The target is an Ig-like domain-containing protein.

Target sequence: MNKIRFILGEDKHVKLLVRSPNDEPFTILTASYELARYTDIVVQGECDINEHYLDCKIAPKEKGTHILEVTYTVADSIRKARIEVEVV

Starting nanobody, numbered sequentially along the chain: EVQLVESGGGLVQPGGSLRLSCAASGFTFSDYTMSWVRQAPGKGLEWIGRISTGGGTDYNPSLESLVTISRDNSKNTLYLQMNSLRAEDTATYYCARTLTFPGPDRYIYVMDVWGQGTTVTVSS

Predicted structure:
Amino acid sequence: MNKIRFILGEDKHVKLLVRSPNDEPFTILTASYELARYTDIVVQGECDINEHYLDCKIAPKEKGTHILEVTYTVADSIRKARIEVEVV
Amino acid sequence: EVQLVESGGGLVQPGGSLRLSCAASGFTFSDYTMSWVRQAPGKGLEWIGRISTGGGTDYNPSLESLVTISRDNSKNTLYLQMNSLRAEDTATYYCARTLTFPGPDRYIYVMDVWGQGTTVTVSS
């Protein structure tokens, strides 16, 4: 099961590596995240970009199941990754 | 407590070999993909490779000829074998628990648990 776990009160870096399927070169231009419970955004921010790594420092403010949505731009395309997050 | 602890770093001469270990605790090791990542002094993170739950490996193409990742699920231990080491391989080496999210044209590897790192210095 693909989900990330936090303990409420943690302030941690979530590091994501973005790879192309054929290892073709690409540049990430922008990156941001939203941590949401249901339709409510609980925390949001920018991600630091280091080549193909996205570094999102996240401090959840509520317990429960959240969706972390990371939005990043490659060339003129907007891409999203959705990750289930459990805060206990 | 979920924990990863790397060991085996040290000083090695150019052309030498080294095997790093990563001891895992607090989670079911065999259920997770694991990665090795390194960071040279003053540089960013460089992904080395990953090993799936079934033992399949995938490497950074630039390092593929120099490294081998393996795991021993009975010992909750991840390994990185490095050969023909060069000065540019001097770095802190981290193991990371990895979640993989395939997309239509990109893979996302989320590294949610990291070790403290072990330092390898390649120097004559």

All structures and outcomes described here come from computational predictions of the binding interface, not from measurements.

Round 1 made two mutations in the nanobody's CDR3, tyrosine 109 to arginine and aspartate 112 to methionine. The calculation strongly disfavored the pair. Tyr109 had paired its backbone with the target's Leu17, rested against Leu17 and Arg19, and hydrogen-bonded to Arg19, while Asp112 had touched the target's Ile4. The mutant could not be placed reliably. An arginine facing Arg19 may have been repelled, but neither mutation was tested alone. The starting sequence remained the working design.

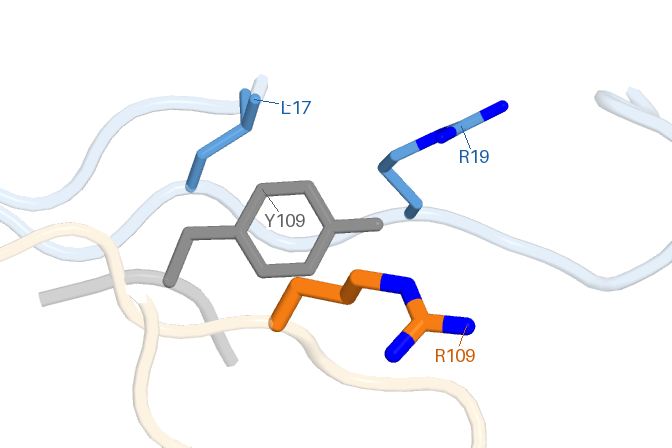
Tyrosine 109 to arginine near the target's Leu17 and Arg19, with the old side chain in gray, the new one in orange and target residues in blue. Throughout, dashed lines are the polar contacts of just the one model drawn; the discussion ignores those that don't recur across predictions.

Round 2 combined aspartate 58 to tryptophan in CDR2 with valine 110 to isoleucine in CDR3, and was disfavored. In the working design, Asp58 formed a salt bridge with the target's Arg19, and Val110 sat against the target's Ile4, Leu16 and Ile83. Tryptophan cannot supply that salt bridge, which is one possible cost. With no trustworthy model of the mutant complex, however, the effect of each new side chain stayed unknown.

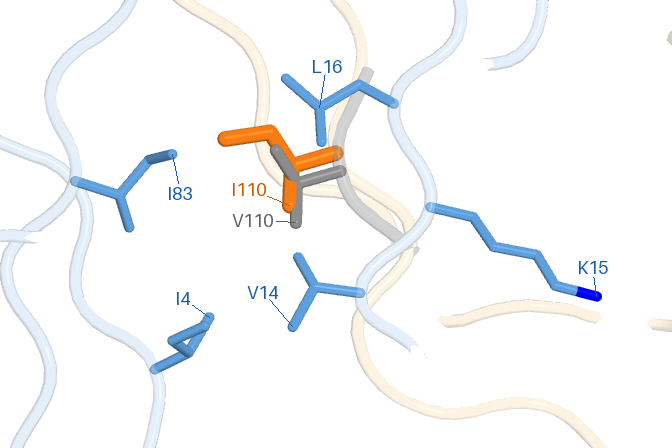
Valine 110 to isoleucine, with the target's Ile4, Leu16 and Ile83.

Round 3 changed valine 110 to serine, which the calculation disfavored. Serine kept the contact with the target's Ile4 but lost Leu16 and Ile83, and the binder's Ile108 no longer reached the target's Tyr72. A small polar side chain probably covered this hydrophobic patch poorly, and those aliphatic neighbors offer a hydroxyl nothing in exchange for the water it gives up.

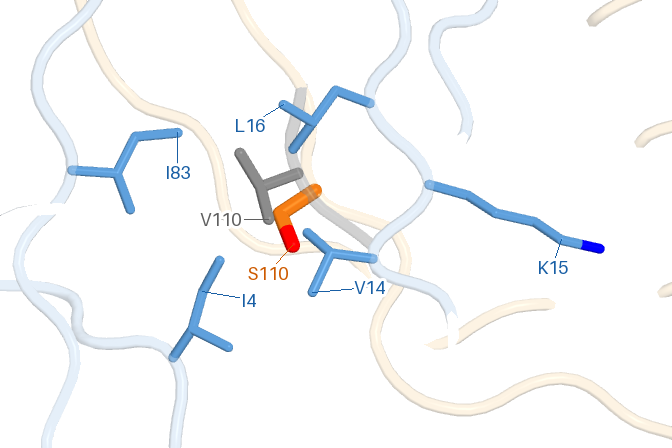
Valine 110 to serine beside the target's Ile4, Leu16 and Ile83.

In round 4, arginine 106 to aspartate in CDR3 was strongly favored by the calculation. The arginine had lain against the target's Val18, Ser20 and Phe26. Aspartate retained Val18 and added a hydrogen bond to the target's Tyr72 and a salt bridge with its Arg79. The binder's neighboring Asp105 gave up its own salt bridge to Arg79, though it stayed in contact. The gain likely came from replacing a positive charge near Arg79 with a carboxylate able to engage both polar partners. This variant became the working design.

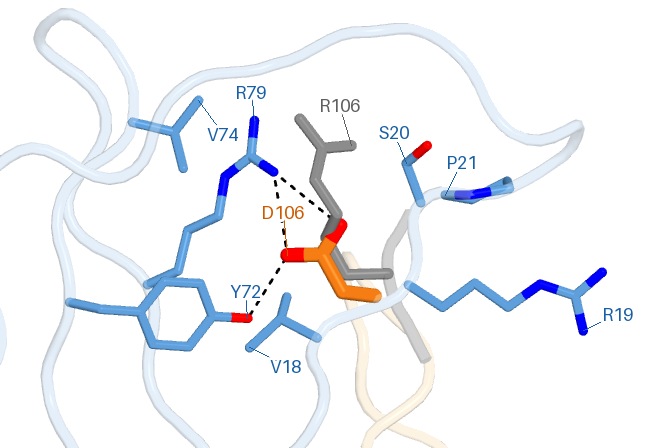
Arginine 106 to aspartate among the target's Val18, Ser20, Tyr72 and Arg79.

Round 5 took the adjacent aspartate 105 to lysine, and the result was disfavored. Either side chain touched the target's Arg79, and in the mutant the binder's Pro104 did too. Since no contact was lost, charge is the likelier explanation. Even without a direct salt bridge, an aspartate can complement a nearby arginine, whereas a lysine would tend to repel it.

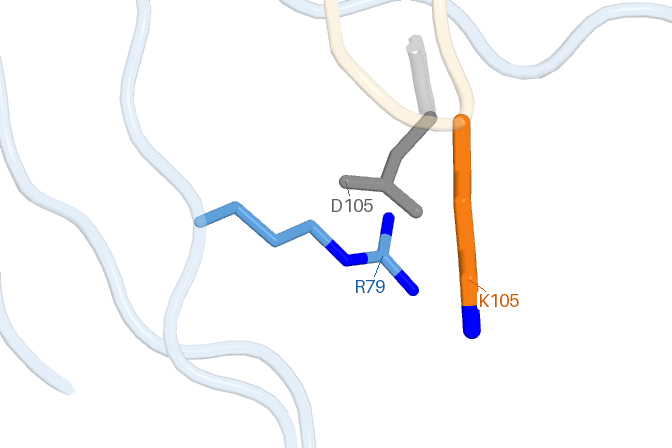
Aspartate 105 to lysine next to the target's Arg79.

Round 6 tried tyrosine 109 to threonine, which the calculation disfavored by a wide margin. The backbone hydrogen bond to the target's Leu17 survived, but the packing against Leu17 and Arg19 and the hydrogen bond to Arg19 disappeared. Elsewhere, the binder's Thr100 lost a backbone hydrogen bond to the target's Asn2, and its Leu99 met the target's Lys3. Threonine suits a strand, but it seemed too short to do the work of the tyrosine side chain.

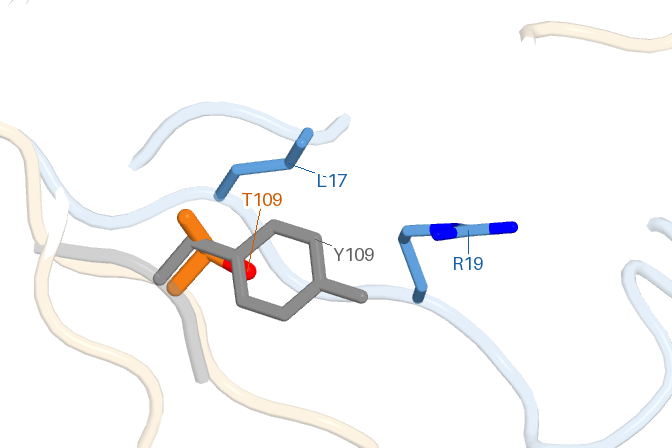
Tyrosine 109 to threonine, with the target's Leu17 and Arg19.

For round 7 the mutation was phenylalanine 101 to methionine in CDR3, and the calculation was essentially indifferent. Phenylalanine had contacted the target's Asn2 and Ile83. The flexible methionine left Asn2 and reached Leu16, Val70, Ala81 and Arg82 as well as Ile83, while the binder's Leu99 picked up the target's Lys3 and Ile83. This wider reach brought no predicted advantage, which the contacts alone do not explain. The working design kept Phe101.

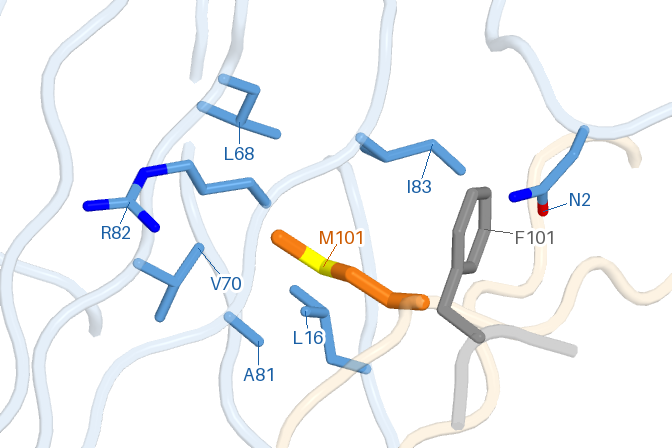
Phenylalanine 101 to methionine amid the target's Asn2, Leu16, Val70, Ala81, Arg82 and Ile83.

Round 8 paired glycine 54 to serine in CDR2 with aspartate 106 to valine, and the combination was strongly disfavored. Position 54 had no consistent contact with the target before or after. Val106 still touched the target's Val18 but could make neither the hydrogen bond to Tyr72 nor the salt bridge with Arg79. The binder's Asp105 also lost Arg79, although its framework Trp47 gained the target's Tyr53. The missing polar interactions at 106 are the more obvious suspect, but an effect of Ser54 could not be excluded.

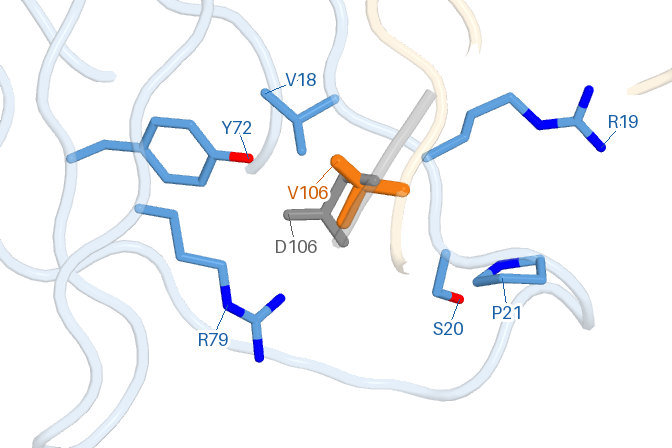
Aspartate 106 to valine near the target's Val18, Tyr72 and Arg79.

Round 9 changed tyrosine 109 to tryptophan. The calculation strongly disfavored it. Tryptophan preserved the backbone bond to the target's Leu17 and still lay against Leu17 and Arg19, but the hydrogen bond to Arg19 was gone, as was the contact between the binder's framework Pro61 and the target's Asp23. An aromatic surface alone was apparently insufficient. Tyrosine's hydroxyl can accept a hydrogen bond from arginine, while the indole NH can only donate one.

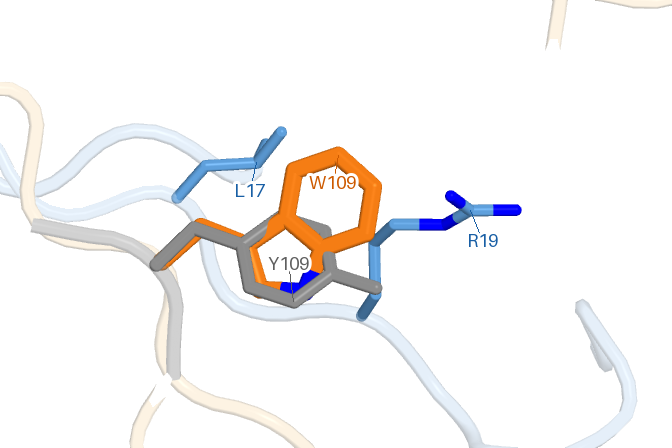
Tyrosine 109 to tryptophan alongside the target's Leu17 and Arg19.

In round 10, isoleucine 108 to methionine in CDR3 came out heavily disfavored. Isoleucine had nestled against the target's Leu16, Val18 and Ala81, and methionine kept Leu16 and Val18 while trading Ala81 for Tyr72. So modest a shift does not readily explain so large a penalty. One possibility is that the rigid, beta-branched isoleucine fitted the surface and supported the extended backbone better than a flexible chain could.

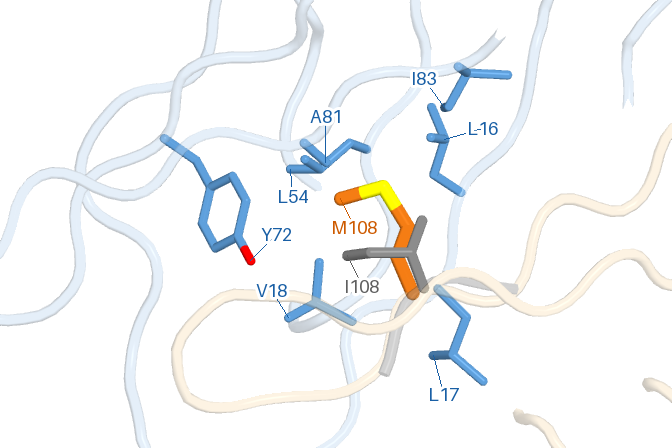
Isoleucine 108 to methionine, with the target's Leu16, Val18, Tyr72 and Ala81.

Round 11 introduced aspartate 58 to glycine together with tyrosine 109 to histidine, a pair that the calculation strongly disfavored. Glycine removed the salt bridge with the target's Arg19. Histidine held on to the target's Leu17 through both backbone bonding and packing, but neither touched nor hydrogen-bonded to Arg19. The binder's Leu99 gained a contact with the target's Lys3. Both mutations withdrew partners from the same arginine, which plausibly explains the result, although their shares could not be separated.

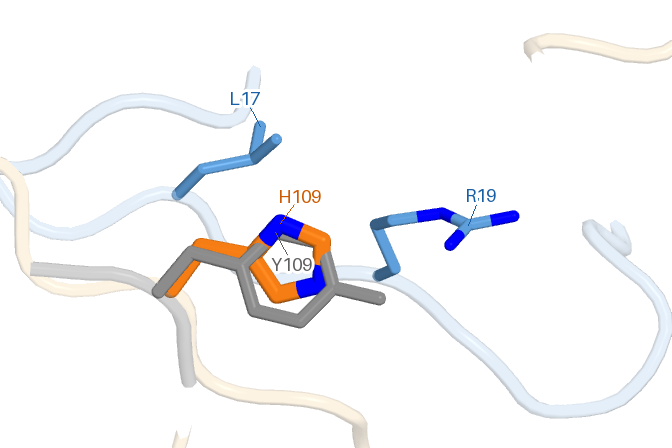
Tyrosine 109 to histidine beside the target's Leu17 and Arg19.

Round 12 took isoleucine 108 to serine and was strongly disfavored. No dependable arrangement of the complex emerged, so serine's contacts are unknown. It presumably lacked the nonpolar bulk with which isoleucine had covered the target's Leu16, Val18 and Ala81. Taken with the methionine result, this suggested that the position depends on shape as well as hydrophobicity.

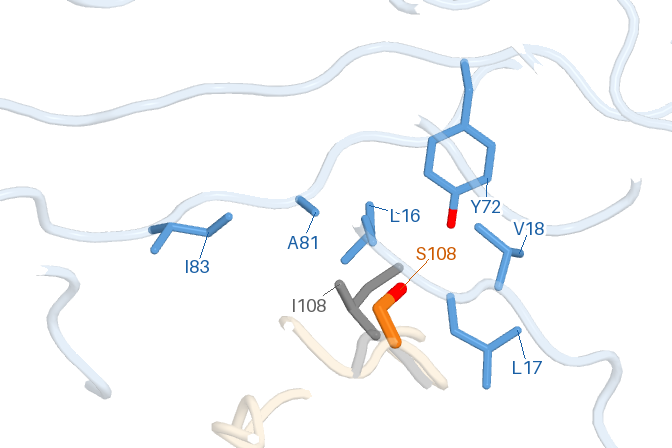
Isoleucine 108 to serine near the target's Leu16, Val18 and Ala81.

Round 13 tested leucine 99 to isoleucine near the start of CDR3, which was neither favored nor disfavored. Leucine had touched the target's Asn2 and Ile4, and isoleucine touched only Asn2. The partners of Leu99 had already shifted from one model to another, so this may be a loosely fitted edge of the interface. Leucine stayed in the working design.

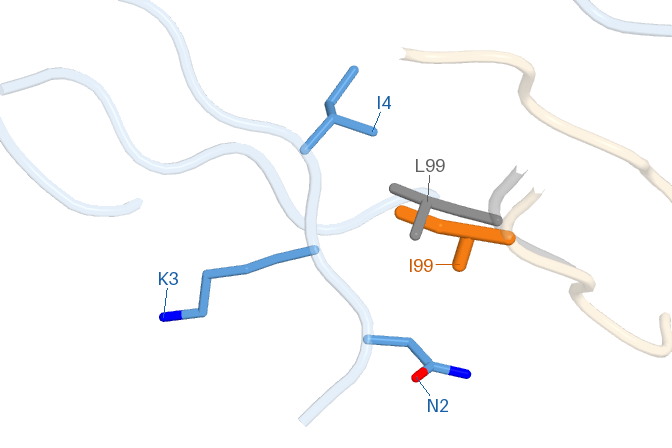
Leucine 99 to isoleucine by the target's Asn2, Lys3 and Ile4.

Round 14 changed two CDR3 neighbors, threonine 100 to valine and phenylalanine 101 to tyrosine, and the calculation favored them. Thr100 had made a backbone hydrogen bond to the target's Asn2, whereas Val100 had no persistent target contact. Tyr101 kept the ring against the target's Ile83 and hydrogen-bonded to the backbone of Asn2. A close approach of like charges, the binder's Arg50 and the target's Arg19, was also absent from this model. Tyrosine may have helped by combining packing with a polar bond, but neither mutation was isolated. Both entered the working design.

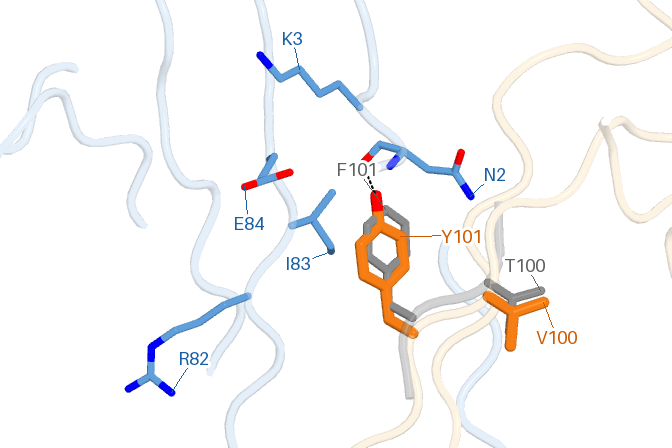
Threonine 100 to valine and phenylalanine 101 to tyrosine, with the target's Asn2, Lys3 and Ile83.

Round 15 combined tyrosine 101 to leucine with valine 110 to tyrosine. This was strongly disfavored. Leu101 kept the target's Ile83 but lost the bond to Asn2. Where Val110 had contacted the target's Leu16 and Ile83, Tyr110 contacted Ile4, Val14 and Leu16. The binder's Asp106 gained packing against the target's Arg79, but its Met111 lost both a backbone hydrogen bond to the target's Lys15 and contact with Tyr53. The bulky ring at 110 may have pried the adjoining backbone away, though the change at 101 could also have contributed.

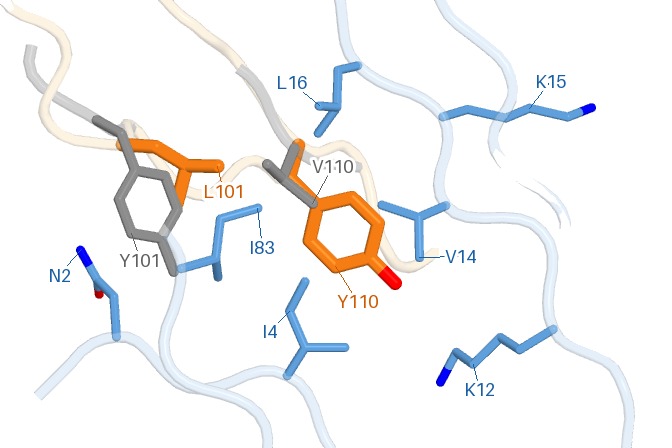
Valine 110 to tyrosine and tyrosine 101 to leucine among the target's Asn2, Ile4, Val14, Leu16 and Ile83.

Tyrosine 109 to leucine, in round 16, was heavily disfavored by the calculation. Leucine maintained the backbone bond and packing with the target's Leu17 but lost both interactions with Arg19. The binder's Tyr107 came to rest against that arginine, evidently without compensating. Threonine, tryptophan, histidine and leucine had all lacked the hydrogen bond to Arg19, which pointed to the value of a hydroxyl held at the end of a ring.

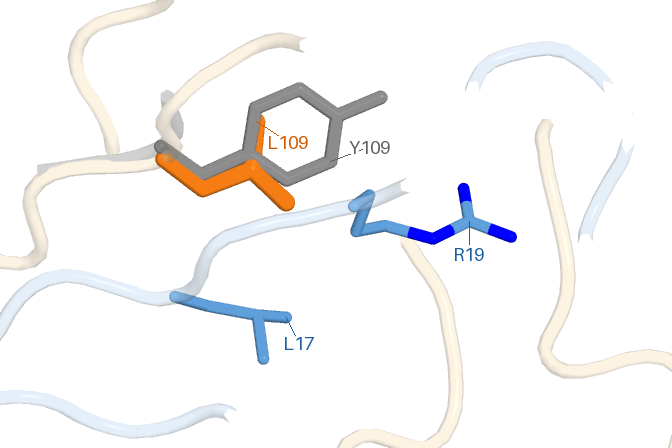
Tyrosine 109 to leucine next to the target's Leu17 and Arg19.

Round 17 changed aspartate 105 to isoleucine, and the calculation disfavored it. Isoleucine touched the target's Arg79 just as aspartate had, so the contacts offered no explanation. Because a neutral and a positive replacement had both fared worse, the simplest inference was that negative charge near Arg79 is useful in itself.

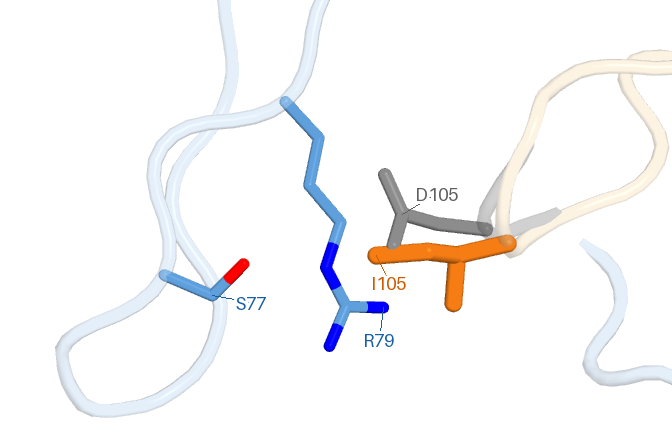
Aspartate 105 to isoleucine, with the target's Ser77 and Arg79.

Round 18 changed methionine 111 to histidine in CDR3, a mutation favored by the calculation. Methionine had leaned on the target's Leu17 and Tyr53. Histidine gave up Leu17, preserved the backbone bond to the target's Lys15, and both packed against and hydrogen-bonded to Tyr53. The binder's framework residues Val37 and Trp47 also gained contact with Tyr53. The compact polar ring probably gave that tyrosine a bonding partner while letting the framework settle around it. His111 was carried into the working design.

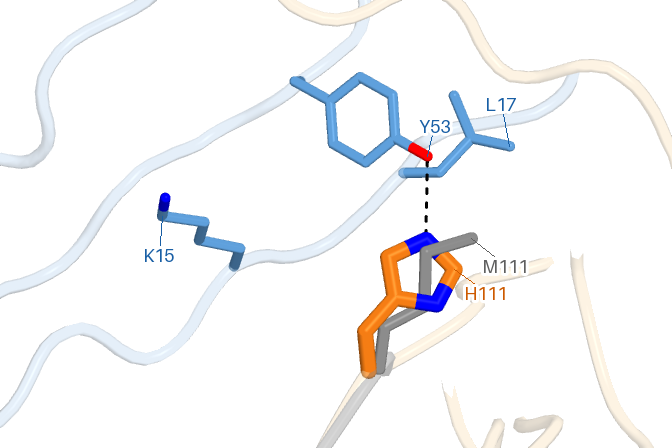
Methionine 111 to histidine near the target's Lys15, Leu17 and Tyr53.

The best design overall carried arginine 106 to aspartate, threonine 100 to valine, phenylalanine 101 to tyrosine and methionine 111 to histidine. The calculation strongly favored it over the starting nanobody, and its interface was predicted with confidence, although the binder's Arg50 again lay close to the target's Arg19.

Final sequence: EVQLVESGGGLVQPGGSLRLSCAASGFTFSDYTMSWVRQAPGKGLEWIGRISTGGGTDYNPSLESLVTISRDNSKNTLYLQMNSLRAEDTATYYCARTLVYPGPDDYIYVHDVWGQGTTVTVSS

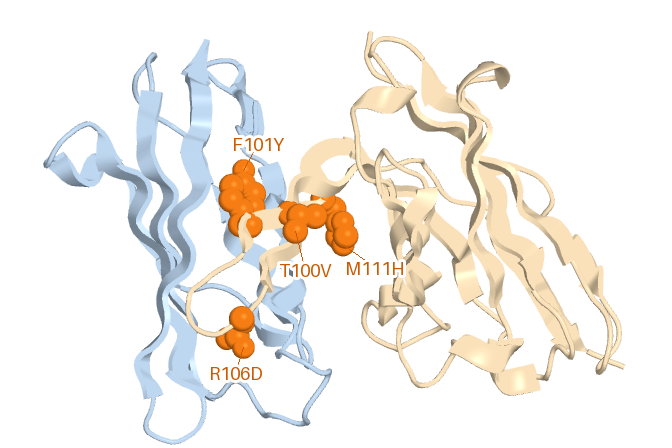
The whole final complex, with the target in pale blue, the binder in pale orange and the side chains that differ from the start as orange spheres.

Against this target, the predictions favor a CDR3 that runs along an exposed strand, with binder positions 107, 109 and 111 bonding backbone to backbone with the target's Arg19, Leu17 and Lys15. On one face they prefer branched hydrophobic side chains, Ile108 and Val110, over the target's Leu16, Val18, Ala81 and Ile83. On the other they prefer Tyr109, which shares the target's Arg19 with the binder's Asp58, and His111, which joins the framework around the target's Tyr53. Aspartates at binder positions 105 and 106 suit the region around the target's Arg79, with Asp106 also reaching Tyr72. Val100 and Tyr101 were favored as a pair, and positions 99 and 101 each tolerated a hydrophobic swap.

The predictions argue against positive or nonpolar residues at binder positions 105 and 106, a flexible or small polar side chain at 108, serine and possibly bulky rings at 110, and any of the tested replacements for Tyr109.